How a small helical binder meets YbeY, one edit at a time

We begin with two sequences. The target is YbeY, an RNase of rRNA maturation, from Tissierellales; the chain shown may be one domain of it.
Target: MELYIDNRQNQIDIDDNTEELLRKIAVVCLNIEGYGLDWEISVSFVTNDEIQELNREFRGKDEPTDVLSFPFEDEFGIGERMLGDIVISTEKVLQQAEDLGHSLQREISYLAVHSMFHLMGYDHLEAEEKKEMRSKEKKAMKELGIFKDQEVEP
The binder is an 88-residue minibinder built from three helices.
Starting design: MSSKEELRELYRILKKVFKAILKYIKENSDSNSAKHYVIEFELRRLYRELNRVFKFYEKSDDLDLKKAIKAFEYFAEKFLKKFLKFLK

Modelled complex:
Amino acid sequence: MELYIDNRQNQIDIDDNTEELLRKIAVVCLNIEGYGLDWEISVSFVTNDEIQELNREFRGKDEPTDVLSFPFEDEFGIGERMLGDIVISTEKVLQQAEDLGHSLQREISYLAVHSMFHLMGYDHLEAEEKKEMRSKEKKAMKELGIFKDQEVEP
Amino acid sequence: MSSKEELRELYRILKKVFKAILKYIKENSDSNSAKHYVIEFELRRLYRELNRVFKFYEKSDDLDLKKAIKAFEYFAEKFLKKFLKFLK
Repeated sequence: MELYIDNRQNQIDIDDNTEELLRKIAVVCLNIEGYGLDWEISVSFVTNDEIQELNREFRGKDEPTDVLSFPFEDEFGIGERMLGDIVISTEKVLQQAEDLGHSLQREISYLAVHSMFHLMGYDHLEAEEKKEMRSKEKKAMKELGIFKDQEVEP
Repeated sequence: MSSKEELRELYRILKKVFKAILKYIKENSDSNSAKHYVIEFELRRLYRELNRVFKFYEKSDDLDLKKAIKAFEYFAEKFLKKFLKFLK
């Protein structure tokens, strides 16, 4: 499994611990779906302005968002080993971590897990697929040990 | 020169060109680089696609050089079209 990180911002420190965490997340999510581990994944940490420009260009929405996922398409039919790209706004991470009372690492982990399942073909627009995706997200977060003080029943 | 040696040389040339263009974009983006990030994002994806296509054909036991060149031409054309948008 290959992970590329592009850090384009200075609001959050992206260090070796964050890279190690992202590798663990990718492995757990790939294993849950039975994908094997021979995949490339890219994660970019960007500003609100940068993700807003991507959102406008590729989604028709001229506003920032917390994360965008760009699955890779195997245009030449060669069995390409790239899963896709994950783009995360660190300004949104900061805001959401504060709003929810979570650490930055916990918030990054949730967005990364969510994005991994999108890259593997889940779509949350239909009710049944949304339920399955959330179930997979919960399973991944539990295996990573990221759930703490959870008091709501499954 | 073997077909694999020709493939490696073509890749080296294209890789140099793609890297030089990406460096130029970084050096010539204005202080508000967000509008240029979309172009950089697309170019970086094309660069990574070129690398994967190269790795696939380099490892092939039965290299079809003509197909590999077609793929390289495809990525080079898309890359230059995106770069021309930056220059406008």

Now the site. The target offers a helix (D49 to F58), a set of strands (E2, Y4, E40, S42, S44, V46, F70, P71, D85, V87) and loops, chiefly F72 to M82. Two characters mix here: greasy residues such as L54, F58, F70 and F76, and many acids, among them E40, E53, E80 and D85. The binder's helix 2 makes most of the contacts, and helix 3 adds a few near F76. Everything that follows, structures and outcomes alike, comes from computer prediction; nothing has been measured in a lab. Each trial is compared with the reference, the best design so far.

1. The first trial is E49Y + K67F + L80I. In the starting design, E49 on helix 2 rests against the target's F72, with its negative charge near that of E75. K67 and L80, on helix 3, have no lasting contact with the target. The trial scores above the starting design and becomes the reference. Y49 now reaches F72, D74, F76 and M82, and hydrogen-bonds to D74 and to the backbone of E75 and F76. A likely reason is that tyrosine brings an aromatic ring and a polar hydroxyl where glutamate brought an unwelcome charge. K67F and L80I still touch nothing on the target, so their share is unknown.

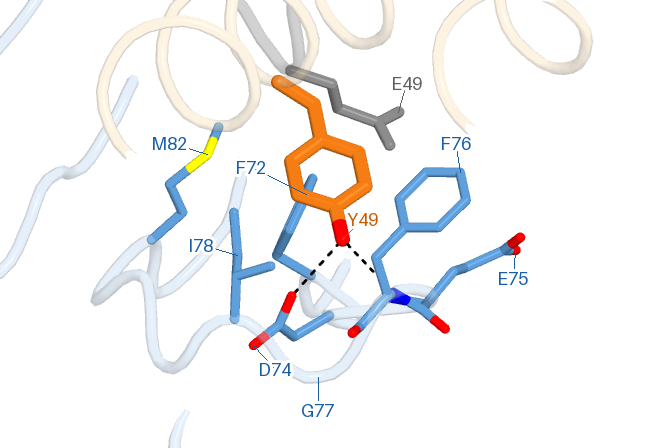
Close-up of E49Y, with the old side chain gray, the new one orange, and the target's F72, D74, E75, F76, G77, I78 and M82 in blue. The close-ups each come from a single predicted structure, whose polar contacts are dashed; only those that persist from model to model count as bonds in the text.

2. Next comes S3D + R44E. S3, on helix 1, is away from the target; R44, on helix 2, forms a salt bridge with the target's D6. The score is level with the reference, which stays. E44 has no contact with the target, and the binder's Y74 also loses its hydrogen bond to E75. Perhaps the R44–D6 salt bridge contributes little to predicted binding.

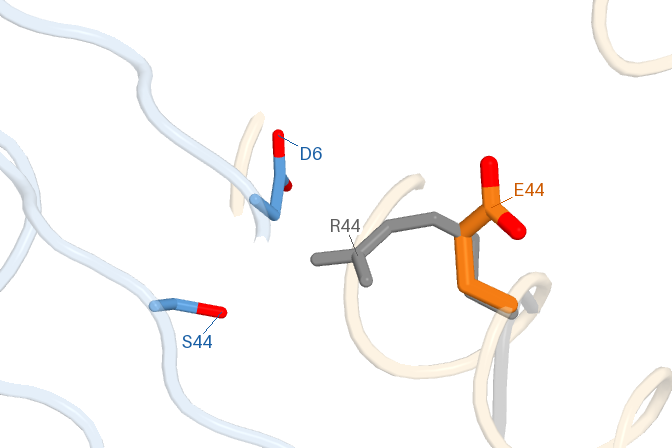
Close-up of R44E beside the target's D6 and S44.

3. The third trial is R44N + A71I. R44 again starts with its salt bridge to D6, while A71, on helix 3, sits against the target's F76. Predicted binding is stronger, and this design becomes the reference. N44 touches nothing on the target; I71 stays against F76. The larger, greasier isoleucine probably suits that aromatic neighbor better than alanine, though the two edits are not separated.

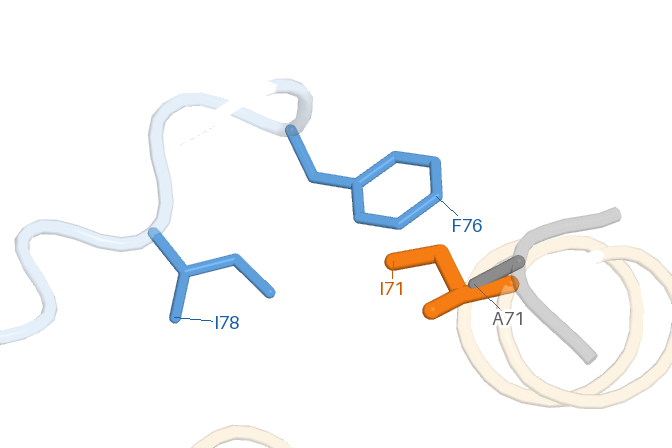
Close-up of A71I beside the target's F76 and I78.

4. Here we have R12E + I13E + E42Q. The first two positions are on helix 1, out of the target's reach. E42, on helix 2, lies against the target's F58. The score hardly moves, and the reference stays. Q42 keeps the contact with F58, so a negative charge seems unnecessary there.

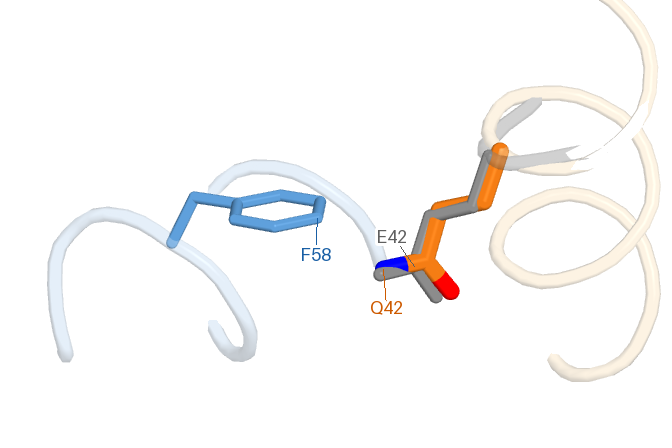
Close-up of E42Q beside the target's F58.

5. This trial is F56Y + K66D. F56, near the end of helix 2, covers the target's I78; K66, on helix 3, meets no target residue. The result is a tie, and the reference stays. Y56 still covers I78, presumably because tyrosine keeps the aromatic ring.

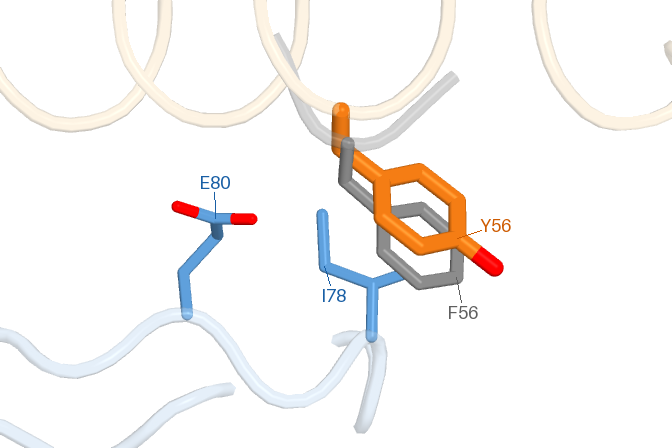
Close-up of F56Y beside the target's I78 and E80.

6. Now L14A + K19D + S31V, two edits on helix 1 and one in the loop after it. None of the three original residues touches the target. Even so, the trial scores below the reference, which stays. The new residues make no target contact either, so the interface does not explain the drop. One possibility is that L14A, which removes greasy bulk, weakens the binder's own packing.

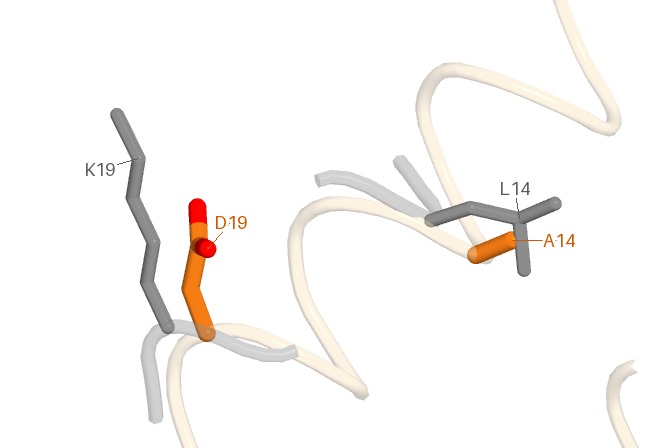
Close-up of L14A and K19D, with no target residue near enough to be drawn.

7. F56Y returns, this time as F56Y + L65I. F56 covers I78 as before, and L65, on helix 3, is clear of the target. Predicted binding is unchanged, and the reference stays. Y56 holds on to I78, and I65 remains without a target contact; both swaps keep a side chain of similar character.

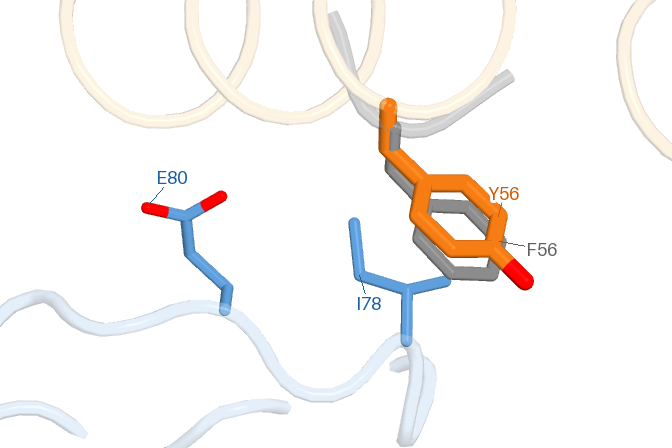
Close-up of F56Y, from the trial with L65I, beside the target's I78 and E80.

8. The edits are R45F + R48Y + F56N, all on helix 2. R45 hydrogen-bonds to the backbone of the target's F70 and P71 and forms a salt bridge with D85. R48 sits against Y4 and forms salt bridges with E40 and D85. F56 covers I78. Predicted binding is far weaker, and the reference stays. The model no longer settles on a trustworthy placement for the new residues, so their contacts cannot be read. The loss of two positive charges facing acids is a plausible cause, but F56N may share the blame.

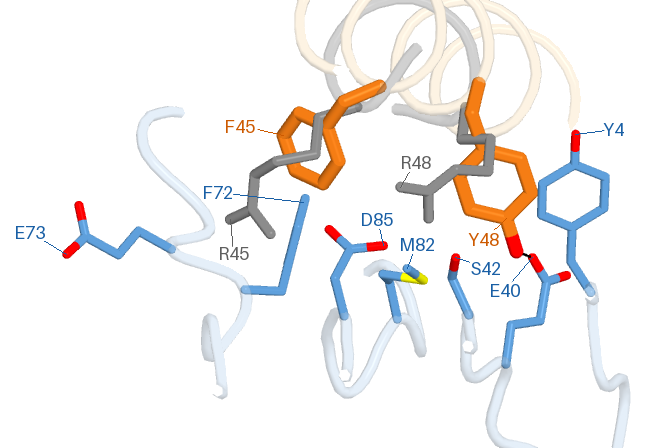
Close-up of R45F and R48Y beside the target's Y4, E40, S42, F72, E73, M82 and D85.

9. Next is E40A + E42N. The binder's E40 forms a salt bridge with the target's R8, and E42 lies against F58. The score falls far below the reference, which stays. A40 touches nothing on the target, and N42 retains only a trace of contact with F58. Elsewhere, V38 leaves F58, R45 loses its hydrogen bond to the backbone of F70, and K85 loses its salt bridge with E57, while A34 gains contact with E53. Alanine cannot pair with R8's charge, which may account for part of the fall.

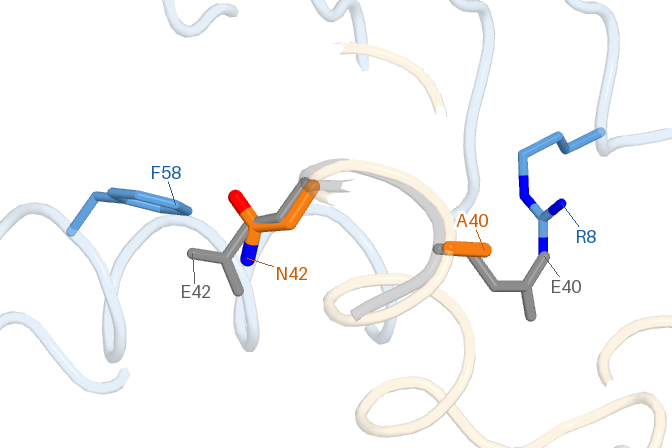
Close-up of E42N and E40A beside the target's R8 and F58.

10. This one is F54Y + F56Y + D62N. F54, on helix 2, and D62, in the following loop, are away from the target; F56 covers I78. The score stays about where it was, and so does the reference. Y56 keeps I78, and the other two still make no target contact. The added hydroxyls and the lost charge seem to matter little here.

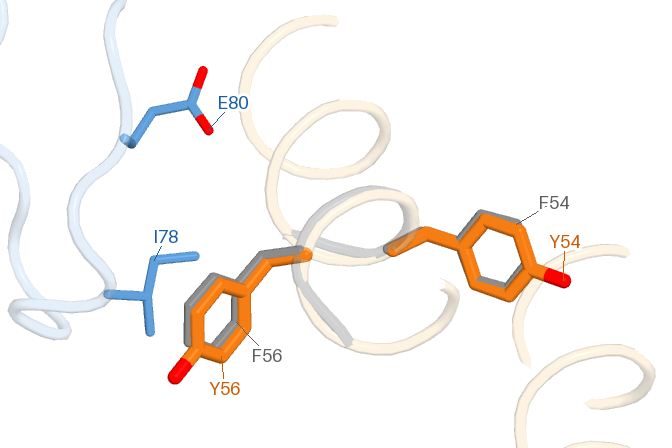
Close-up of F56Y and F54Y beside the target's I78 and E80.

11. Now L50A + F56Y. L50 is on helix 2 but has no lasting target contact; F56 covers I78. Predicted binding is weaker, and the reference stays. Y56 keeps I78, and the binder's Y57 even joins it there. Since F56Y is neutral in three other pairings, L50A is the likelier cause, perhaps through lost greasy packing inside the binder.

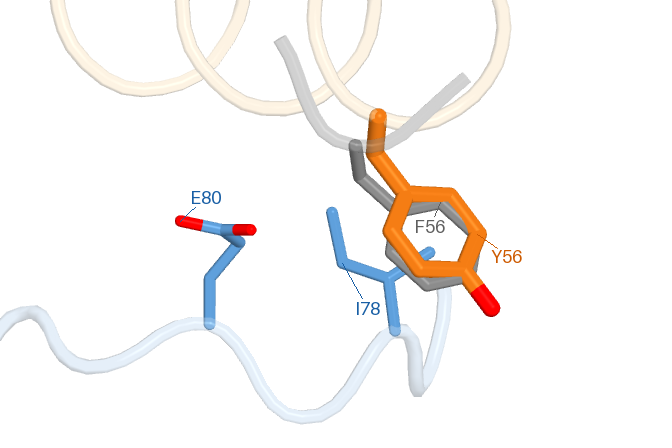
Close-up of F56Y, from the trial with L50A, beside the target's I78 and E80.

12. The trial is S33E + Y37F. S33, in the loop before helix 2, is free of the target. Y37 nestles among the target's R8, V46, E50 and L54. The trial scores below the reference, which stays. F37 keeps all four neighbors and E33 gains none. V38 loses F58 and K85 loses E57, while A34 picks up E53. The missing tyrosine hydroxyl may matter, but the contacts do not settle it.

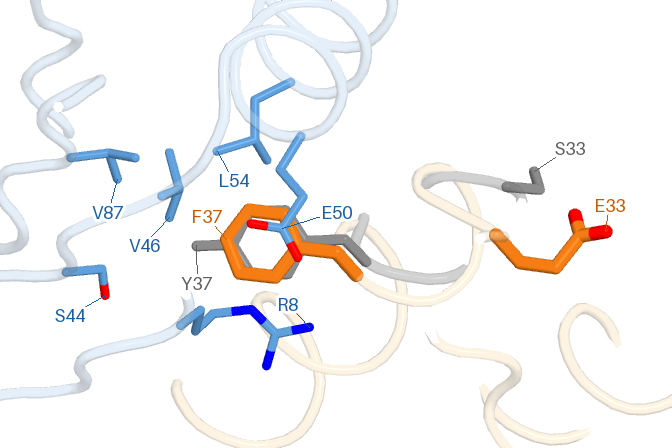
Close-up of Y37F and S33E beside the target's R8, S44, V46, E50, L54 and V87.

13. Here come F56M + F75L. F56 covers I78, and F75, on helix 3, rests on F76. The score is again level, and the reference stays. M56 touches I78, G79 and E80, while L75 loses the target. Y49 trades its hydrogen bonds to D74 and to the backbone of E75 and F76 for one to E80, and R52 gains a salt bridge and a backbone-directed hydrogen bond at D38. Flexible, greasy methionine apparently serves at I78 too.

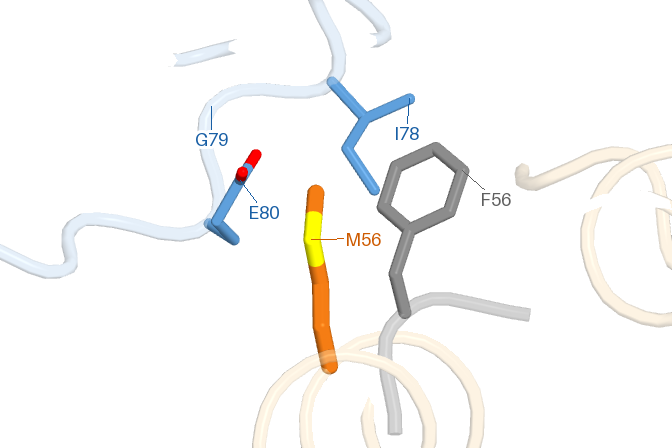
Close-up of F56M beside the target's I78, G79 and E80.

14. Next, A34V + E42D + R48K. A34 sits against D49 and E50, E42 against F58, and R48 against Y4 with salt bridges to E40 and D85. Predicted binding is weaker, and the reference stays. V34 and D42 keep their neighbors. K48 keeps only the salt bridge with D85, and Y49 loses M82. Lysine has the right charge but seems to cover less here than arginine.

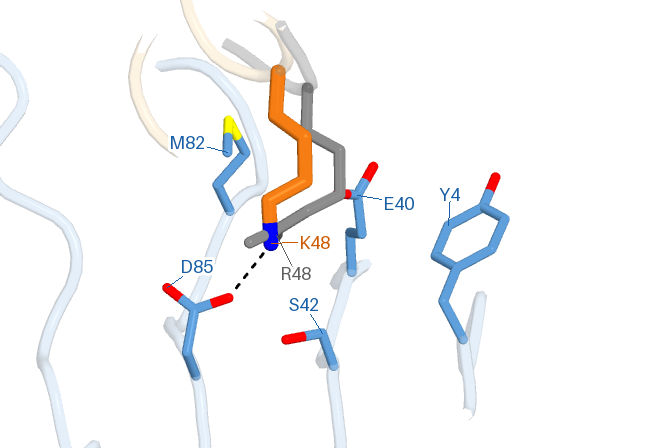
Close-up of R48K beside the target's Y4, E40, S42, M82 and D85.

15. This trial is A34R + R48Q + F75L. The old contacts are A34 with D49 and E50, R48 with Y4, E40 and D85, and F75 with F76. The score drops far below the reference, which stays. R34 gains a salt bridge with D49 and touches E53, and K55 gains one with E40. But Q48 touches only M82, L75 touches nothing on the target, and Y49, R52 and K85 lose M82, E2 and E57 respectively. Uncharged glutamine cannot replace arginine's salt bridges, a probable part of the loss.

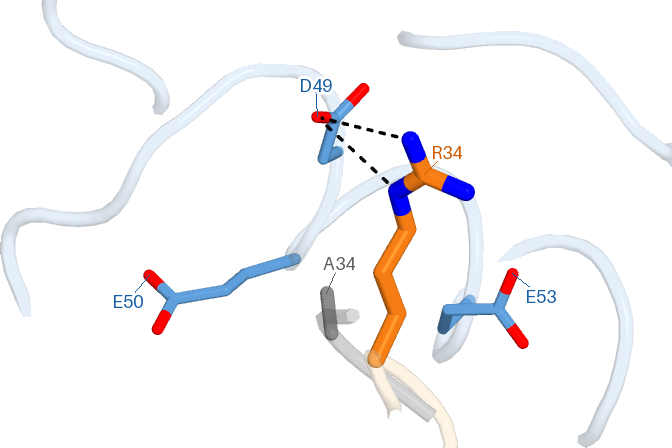
Close-up of A34R beside the target's D49, E50 and E53.

16. Now R48L + Y49F + K85P. R48 holds Y4, E40 and D85; Y49 has its ring among F72, D74, F76, E80 and M82, plus hydrogen bonds to D74 and to the backbone of E75 and F76; K85, on helix 3, forms a salt bridge with E57. Predicted binding is much weaker, and the reference stays. L48 touches only M82, F49 keeps F72, F76 and E80 without the hydrogen bonds, and P85 loses the target. V38 also leaves F58. All three edits remove polar or charged groups, a likely cause that cannot be divided among them.

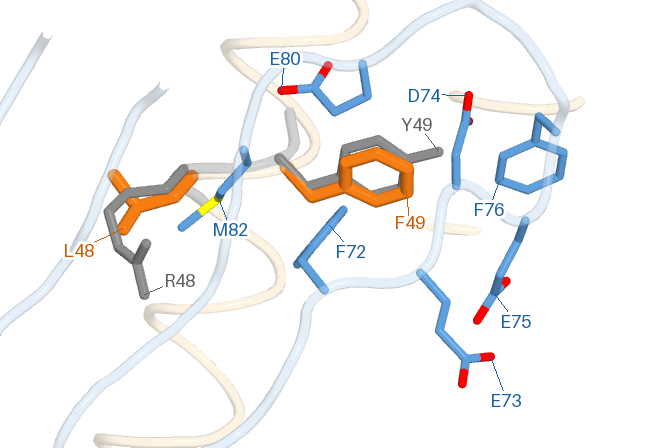
Close-up of Y49F and R48L beside the target's F72, E73, D74, E75, F76, E80 and M82.

17. The last trial is F41Y + E42L + R52V. F41 is buried among L54, F58, F70 and D85; E42 lies against F58; R52 forms salt bridges with E2 and E40 and also touches E80 and M82. The score comes out below the reference, which stays. Y41 keeps its neighbors and adds a hydrogen bond to D85, and L42 keeps F58. V52 retains only M82, and K85 loses E57. Valine cannot answer the acids around R52, which probably outweighs the new hydrogen bond.

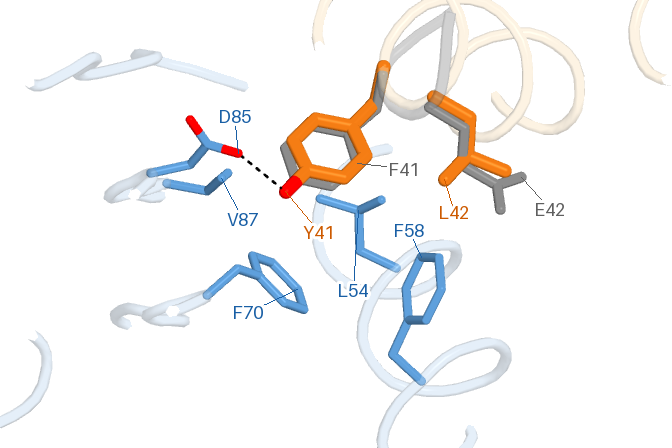
Close-up of F41Y and E42L beside the target's L54, F58, F70, D85 and V87.

The overall best is therefore the design from trial 3, which carries E49Y + K67F + L80I + R44N + A71I and scores far above the start.
Final design: MSSKEELRELYRILKKVFKAILKYIKENSDSNSAKHYVIEFELNRLYRYLNRVFKFYEKSDDLDLKFAIKIFEYFAEKFIKKFLKFLK

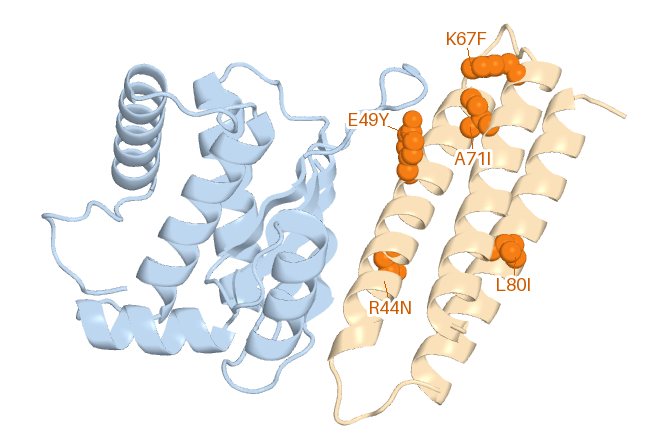
The whole final complex, target pale blue and binder pale orange, with the side chains that differ from the start shown as orange spheres.

So what does this target want from a binder? The predictions favor a helix that answers its acids with arginine and its greasy patches with aromatic or aliphatic side chains. Position 48 is the clearest case: tyrosine, lysine, glutamine and leucine all appear in losing trials, though always with other edits. Arginine also looks worth keeping at 45 and 52, each tested once and in company. At 49, tyrosine is favored over glutamate, and probably over phenylalanine, although its exact hydrogen bonds can shift without cost to the score. Keep tyrosine at 37 and a greasy residue at 41, facing L54 and F70. At 56, phenylalanine, tyrosine and methionine all serve against I78; at 71, isoleucine appears to suit F76.

Some places are forgiving. Position 44 does not need its salt bridge, position 75 tolerates leucine in one trial, and position 42 accepts glutamine. What to avoid is stripping charge from the arginines, or removing E40, the partner of R8, and shrinking E42 to asparagine together. Be wary, too, of cutting leucines such as L14 and L50 down to alanine: they never touch the target, yet both appear in trials that lose.